# A nanobody against a heavy-metal-associated domain

An isoleucine stood on one strand of the target, with a tyrosine two positions before it and an arginine two after. It marked the site chosen by the starting nanobody's predicted pose on this heavy-metal-associated domain-containing protein from Anaerotruncus. All structures and binding outcomes here came from a prediction model, and none was measured.

Target: MSRESAYFIVRNLDGKHDLKELKQKLDTLRGVSSVSVNTQNHLVSVDYDSSGVTYDRIEHRLNRLGYEIAADASNIQTQ

Starting nanobody, numbered sequentially: QVQLVESGGGLVQPGGRLRLSCAASGFTGSIGFTQWYRQSPGTERELVAAISGRRDRADYGDSVKGRFTISRDNAKTTVYLEMNSLKPEDTATYYCSAFAQKQVYWGRGTQVTVSS

In silico complex, binder last:
Amino acid sequence: MSRESAYFIVRNLDGKHDLKELKQKLDTLRGVSSVSVNTQNHLVSVDYDSSGVTYDRIEHRLNRLGYEIAADASNIQTQ
Amino acid sequence: QVQLVESGGGLVQPGGRLRLSCAASGFTGSIGFTQWYRQSPGTERELVAAISGRRDRADYGDSVKGRFTISRDNAKTTVYLEMNSLKPEDTATYYCSAFAQKQVYWGRGTQVTVSS
Repeated sequence: MSRESAYFIVRNLDGKHDLKELKQKLDTLRGVSSVSVNTQNHLVSVDYDSSGVTYDRIEHRLNRLGYEIAADASNIQTQ
Repeated sequence: QVQLVESGGGLVQPGGRLRLSCAASGFTGSIGFTQWYRQSPGTERELVAAISGRRDRADYGDSVKGRFTISRDNAKTTVYLEMNSLKPEDTATYYCSAFAQKQVYWGRGTQVTVSS
């Protein structure tokens, strides 16, 4: 299990409607375990298992849904 | 502990230029991305520019494209906003924001005033 997180700043993020849409469309990707949206910070956070879905696949899904990504990052926590 | 310190703001005439700096300190680990936002009284905060470490990608708000440039140093501890051809509508408090340690951090802001 390779738990990772992807973080996107999205310019056209608009509240509760976007959270529902993002959860519905991203949760269909095998390996995505959680999706959160912070509209004040324009931040979409996706936790995923990298053995099930890739960062690039998540990014491409956002693009296909029409979101404009202004910035992005991924972190792997090592303890 | 974690600090973002903006500098370089000031009063400038229309058509002038300024360079803003955002210095980051106290982070453990890497900074994933850094952004500049601005806000005028009575308005919502507006994304001005962003720079990502993953693909060295820069992005700009429509009102500043071609006039503003975001960049960062090799150590990724300082991010710059070069502002050219400044207009009165660019008058705002400019905030640096960085994503690190799974959190978004904000600086206190620096004032830019464009007035003749």

Each round made swaps in the parent sequence, the best nanobody so far, and was judged against it.

## The CDR loops across the site

Round 1 changed Phe33 to Thr, Arg54 to Lys and Phe99 to Gln, which greatly weakened the predicted interaction. In the parent, Phe33 of CDR1 covered the target's Ile9 and Ala71 to Ala73, Arg54 of CDR2 met its Tyr55 and Asp56, and Phe99 of CDR3 lay against its Tyr7. The variant could not be placed reliably, so its contacts were unknown.

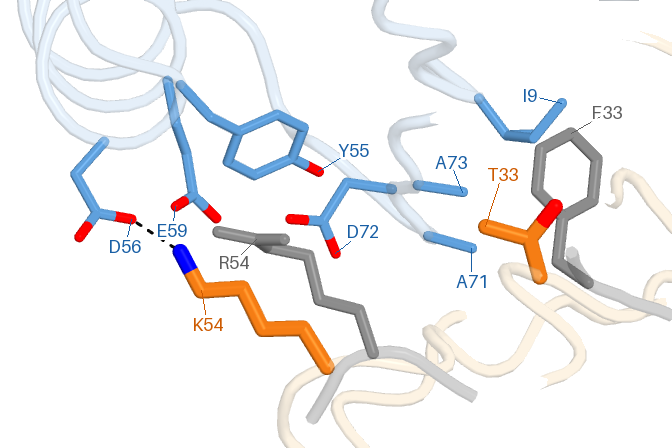
Phe33 to Thr and Arg54 to Lys near target Ile9, Tyr55 and Asp56, with old side chains gray, new ones orange and target residues blue. Here and below, any dashes link polar atoms that lie close in one sampled model; the text follows the consensus of the predictions, so the two can differ.

Round 2 combined Phe33 to Lys, Arg54 to Tyr and Arg57 to His, and the variant was expected to bind far less tightly. Its position was uncertain. Arg57 had lacked a steady partner, but lysine brought charge to a largely nonpolar patch, and tyrosine could not keep the salt bridge to target Asp56.

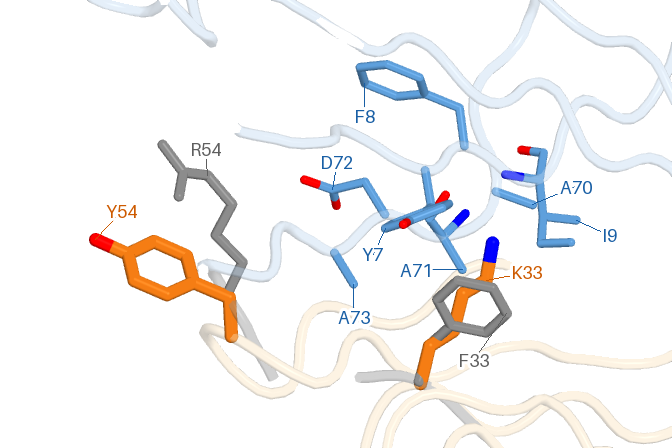
Phe33 to Lys and Arg54 to Tyr, overlaid on the earlier pose, near target Ile9 and Asp72.

In round 3, Ser30 to Tyr and Gln35 to Phe made predicted binding weaker, with no dependable binding mode. Both sat in CDR1, where Ser30 had made no lasting contact and Gln35 had rested on target Ile9. A rigid ring may have fitted there less well than glutamine.

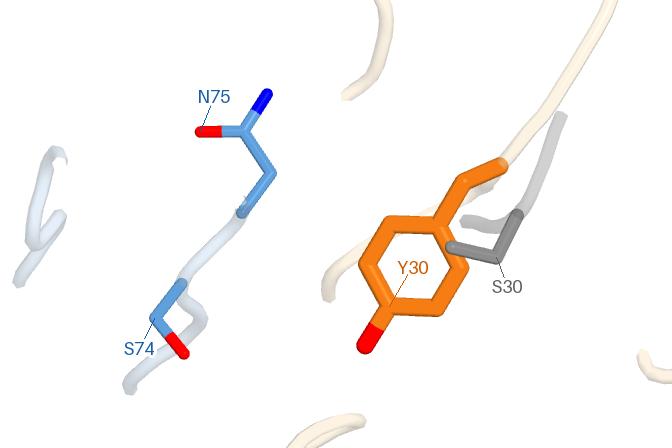
Ser30 to Tyr near target Ser74 and Asn75.

Round 4 brought Ser30 to Ile, Arg54 to Leu and Phe99 to Asn, sharply weakening the modelled interaction and leaving the complex undefined. Leucine could not pair with target Asp56, and asparagine offered target Tyr7 little nonpolar surface. Either loss may have mattered.

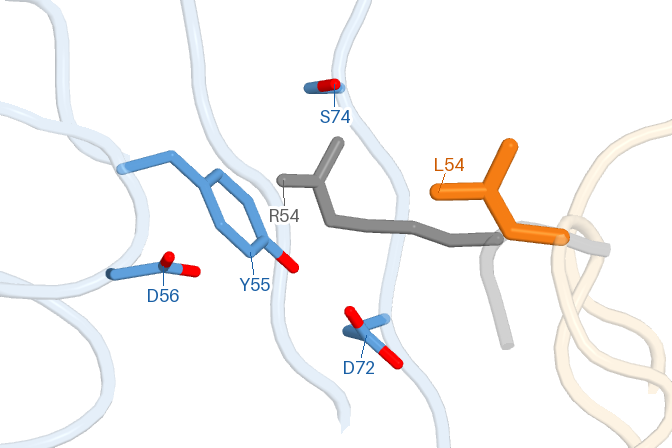
Arg54 to Leu, overlaid on the earlier pose, near target Tyr55 and Asp56.

The round 5 variant, with Arg54 to Tyr, Arg57 to Val and Lys102 to Asn, was expected to bind much less tightly and found no settled position. Lys102 of CDR3 had only grazed target Tyr7 and Gln77. Three positive charges went at once, including the partner of target Asp56.

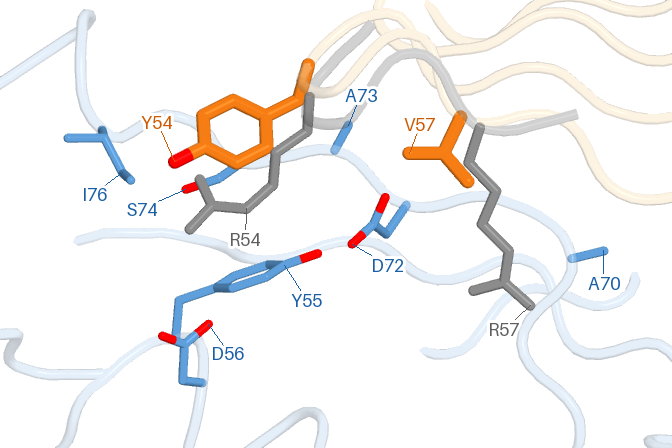
Arg54 to Tyr and Arg57 to Val near target Asp56 and Asp72.

In round 6, Gly32 to Thr and Phe33 to Tyr made computed binding far weaker. No trustworthy complex emerged. Gly32 had brushed target Asp72 and Ala73, so threonine may have crowded CDR1, while tyrosine brought a hydroxyl toward the nonpolar patch at target Ile9.

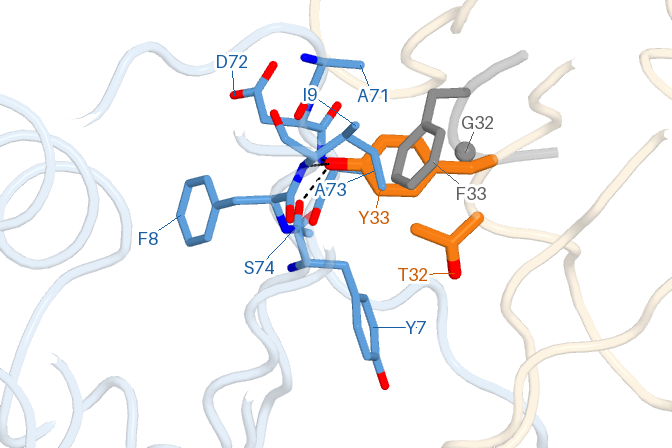
Gly32 to Thr and Phe33 to Tyr near target Ile9, Asp72 and Ala73.

## The target's strands and flanking charges

Round 7 changed Ser52 to Val, Phe99 to Trp and Val104 to Leu, and the predicted interaction weakened greatly, without a clear pose. Valine lacked the hydroxyl that Ser52 of CDR2 had bonded to the backbone of target Asp72. The CDR3 swaps added bulk against target Tyr7 and Asn41.

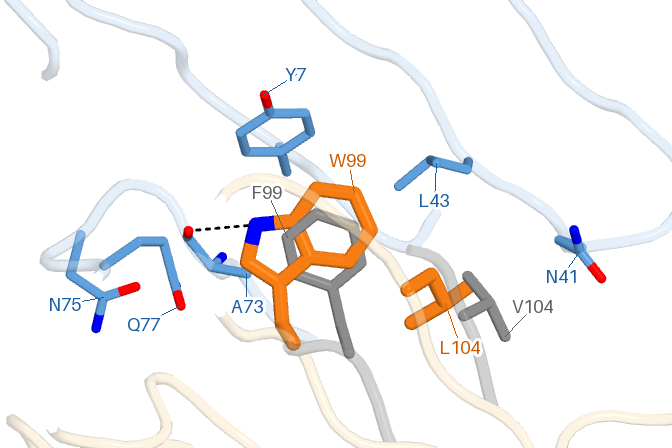
Phe99 to Trp and Val104 to Leu near target Tyr7, Asn41 and Leu43.

With Gly32 to Leu, Gln35 to Arg and Phe99 to Arg, the round 8 variant was expected to bind far less tightly. Its placement was unreliable. The arginines replaced residues lying on target Ile9 and Tyr7, where burying charge would probably be costly.

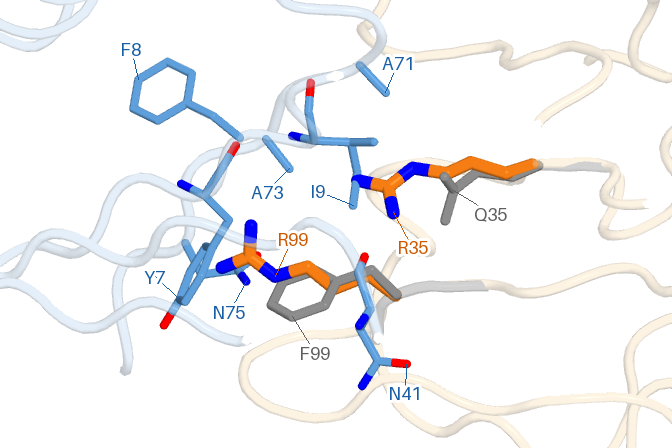
Gln35 to Arg and Phe99 to Arg, overlaid on the earlier pose, near target Tyr7 and Ile9.

In round 9, Ser52 to Thr, Arg55 to Asn, Asp59 to Glu and Lys102 to Gln made predicted binding much weaker and the pose indeterminate. Binder Arg55 had formed a salt bridge with target Glu59, and binder Asp59 with target Arg11. Asparagine removed the charge for the first, while threonine and glutamate kept their chemistry but may have fitted poorly.

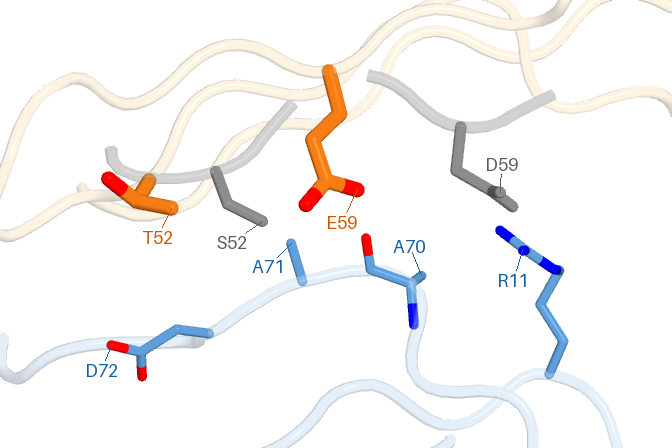
Ser52 to Thr and Asp59 to Glu near target Arg11, Ala70 and Asp72.

Round 10 introduced Ser30 to Asp, Arg55 to Tyr and Lys102 to Gly, weakening the modelled interaction and leaving its geometry in doubt. Of the replaced residues, only Arg55 had held a firm contact, so losing its pairing with target Glu59 was a plausible cause.

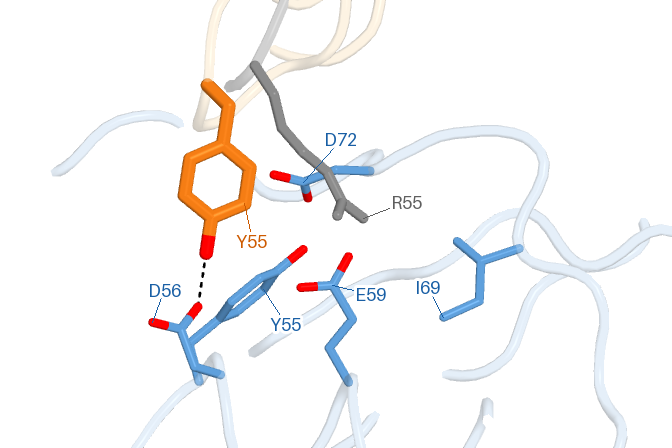
Arg55 to Tyr near target Asp56, Glu59 and Asp72.

The round 11 variant carried Ser30 to Trp, Arg57 to Lys, Asp59 to Gly and Val104 to Phe. It was expected to bind more tightly and became the parent sequence. The pose shifted. Trp30 now lay against target Asn75 and Ile76, and Phe104 reached beyond target Asn41 to Ile9 and Leu43, giving these aliphatic side chains a broad nonpolar partner.

In CDR2, Lys57 rested on target Ile69 and hydrogen-bonded to its backbone. Gly59 gave up the salt bridge to target Arg11 but bonded backbone to backbone with target Ala70, perhaps because lacking a side chain let it approach closely. Binder Arg54 left target Tyr55 and Asp56. No single swap could be credited.

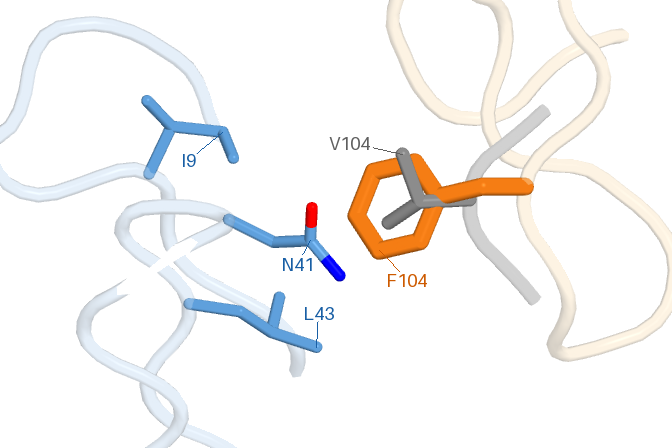
Val104 to Phe near target Ile9, Asn41 and Leu43.

## The target's stretch from Ile69 to Gln79

In round 12, Ile51 to Arg, Arg55 to Leu and Gly59 to Asn made computed binding far weaker, with no credible pose. Ile51 had only skimmed target Ala71. Leucine forfeited salt bridges to target Glu59 and Asp72, and asparagine may have obstructed the backbone pairing with target Ala70.

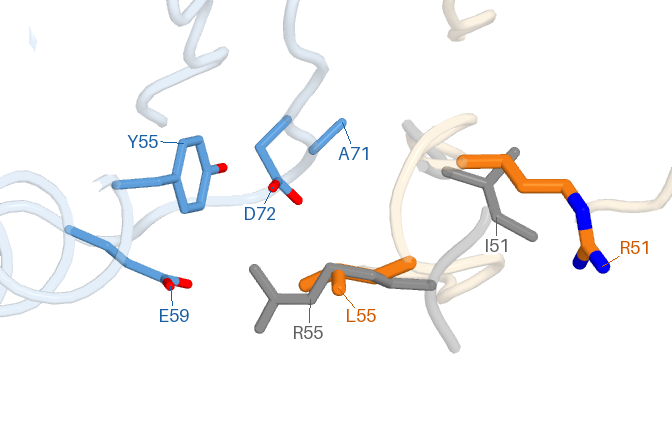
Ile51 to Arg and Arg55 to Leu near target Glu59, Ala71 and Asp72.

Round 13 changed Thr28 to Ala, Ser52 to Asp and Phe104 to Trp, greatly weakening the predicted interaction. The arrangement was unresolved. Alanine could not keep the hydrogen bond to target Gln79, aspartate put an acid beside target Asp72, and tryptophan may have been too large for the Ile9 patch.

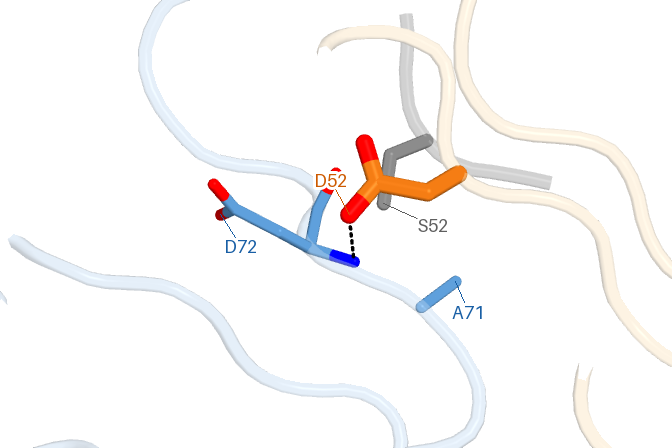
Ser52 to Asp near target Ala71 and Asp72.

With Trp30 to Asn and Ser52 to Trp, the round 14 variant was expected to bind much less tightly and could not be positioned with confidence. It removed the ring lying on target Asn75 and Ile76 and put one where a small hydroxyl had engaged target Asp72.

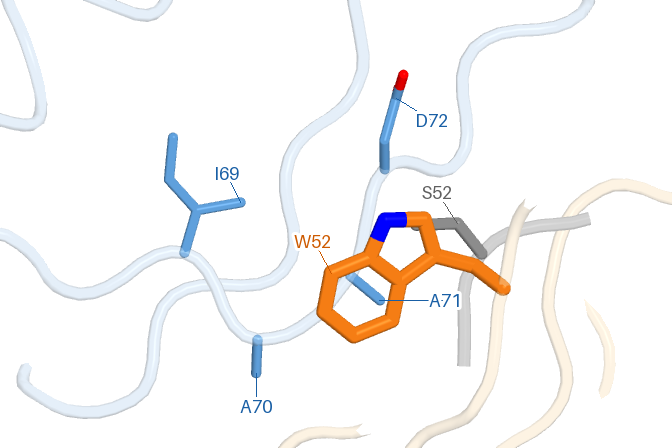
Ser52 to Trp near target Ile69 and Ala70 to Asp72.

In round 15, Phe33 to Leu, Ile51 to Leu and Lys57 to Asp made predicted binding weaker. Leu33 kept target Ile9 but lost Tyr7 and Leu43, while Leu51 still only skimmed target Ala71. Asp57 abandoned target Ile69 and sat near target Asp72, suggesting repulsion between like charges.

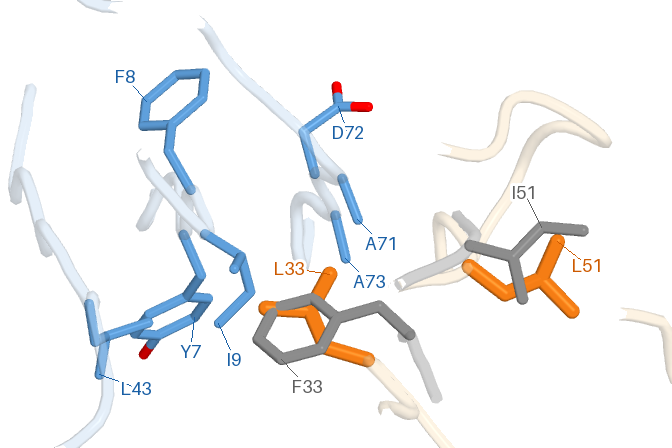
Phe33 to Leu and Ile51 to Leu near target Tyr7, Ile9, Leu43 and Ala71.

Round 16 combined Phe27 to His, Ala50 to Val, Ile51 to Leu and Ala58 to Leu, and the modelled interaction weakened. His27 and Leu51 had no steady partners, and Leu58 only grazed target Ala70. Val50 extended its contact from target Ala70 to Ile9 and Ala71, but binder Ser52 and Arg55 each lost a contact with target Asp72. Added bulk may have displaced CDR2.

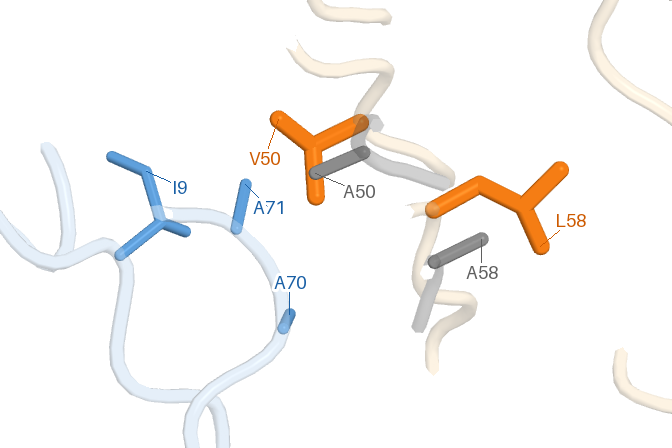
Ala50 to Val and Ala58 to Leu near target Ile9, Ala70 and Ala71.

The round 17 variant, with Gly53 to Trp and Arg54 to Lys, was expected to bind more tightly and became the parent sequence. The old CDR2 residues had brushed target Asp72 and Asn75, and neither replacement touched the target steadily. Some packing was lost elsewhere, so the contacts did not explain the gain.

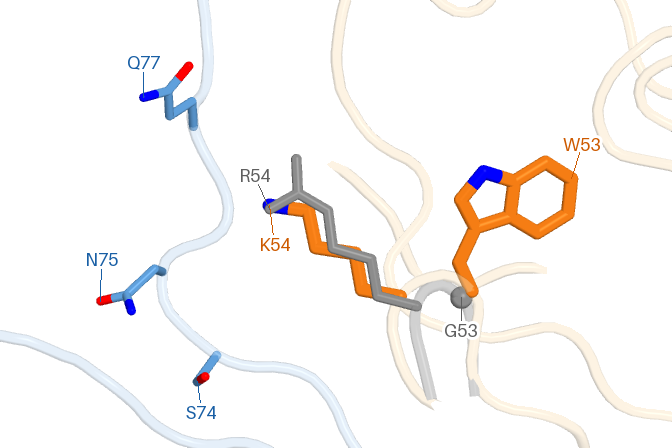
Gly53 to Trp and Arg54 to Lys near target Ser74, Asn75 and Gln77.

In round 18, Phe33 to Ala, Lys102 to Ser and Gln103 to Glu made predicted binding stronger, and all were kept. Ala33 retained only target Ala73 from the ring's broad footprint, showing that phenylalanine was dispensable here. Ser102 hydrogen-bonded to target Tyr7, which lysine had merely grazed, and Glu103, like glutamine, had no steady partner. Binder Trp30 gained target Ser74 and Asn75, while framework Tyr37 moved from target His42 to Asn41. These adjustments may have outweighed the lost packing.

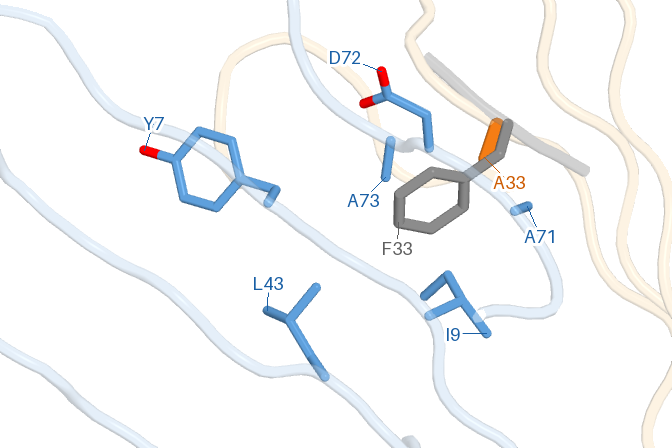
Phe33 to Ala near target Tyr7, Ile9 and Ala73.

## The whole interface

The best design, from round 18, carried the swaps of rounds 11, 17 and 18. Its interface was modelled with confidence, and it was predicted to bind far better than the start.

Final sequence: QVQLVESGGGLVQPGGRLRLSCAASGFTGWIGATQWYRQSPGTERELVAAISWKRDKAGYGDSVKGRFTISRDNAKTTVYLEMNSLKPEDTATYYCSAFAQSEFYWGRGTQVTVSS

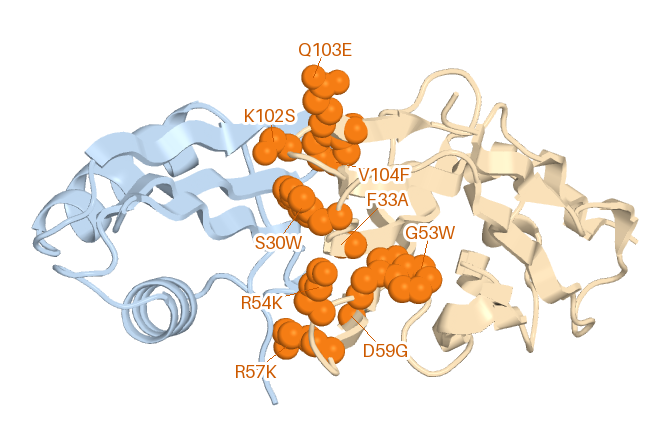
The final complex, with the target pale blue, the binder pale orange and side chains that differ from the start as orange spheres.

Swaps always came in groups, so individual preferences remained inferences. The predictions favored aromatic cover, with binder Phe104 on target Ile9, Asn41 and Leu43, Phe99 on target Tyr7 and Leu43, and Trp30 on target Tyr7, Ser74 and Asn75. Beside these rings, Ala33 sufficed, Gln35 rested on target Ile9, and Ser102 offered target Tyr7 a hydroxyl. Framework Tyr37, Arg45 and Trp106 surrounded target Asn41, and framework Asp62 paired with target Arg11.

In CDR2, the predictions favored small residues close to the target's backbone, namely Ala50, Ser52 and Gly59, together with Arg55 to pair with target Asp72 and Lys57 to lie on target Ile69. They disfavored variants that put acids near target Asp72, placed charge on the Tyr7 and Ile9 patch, replaced binder Phe99 or Arg55, or enlarged binder positions 32, 50 or 52.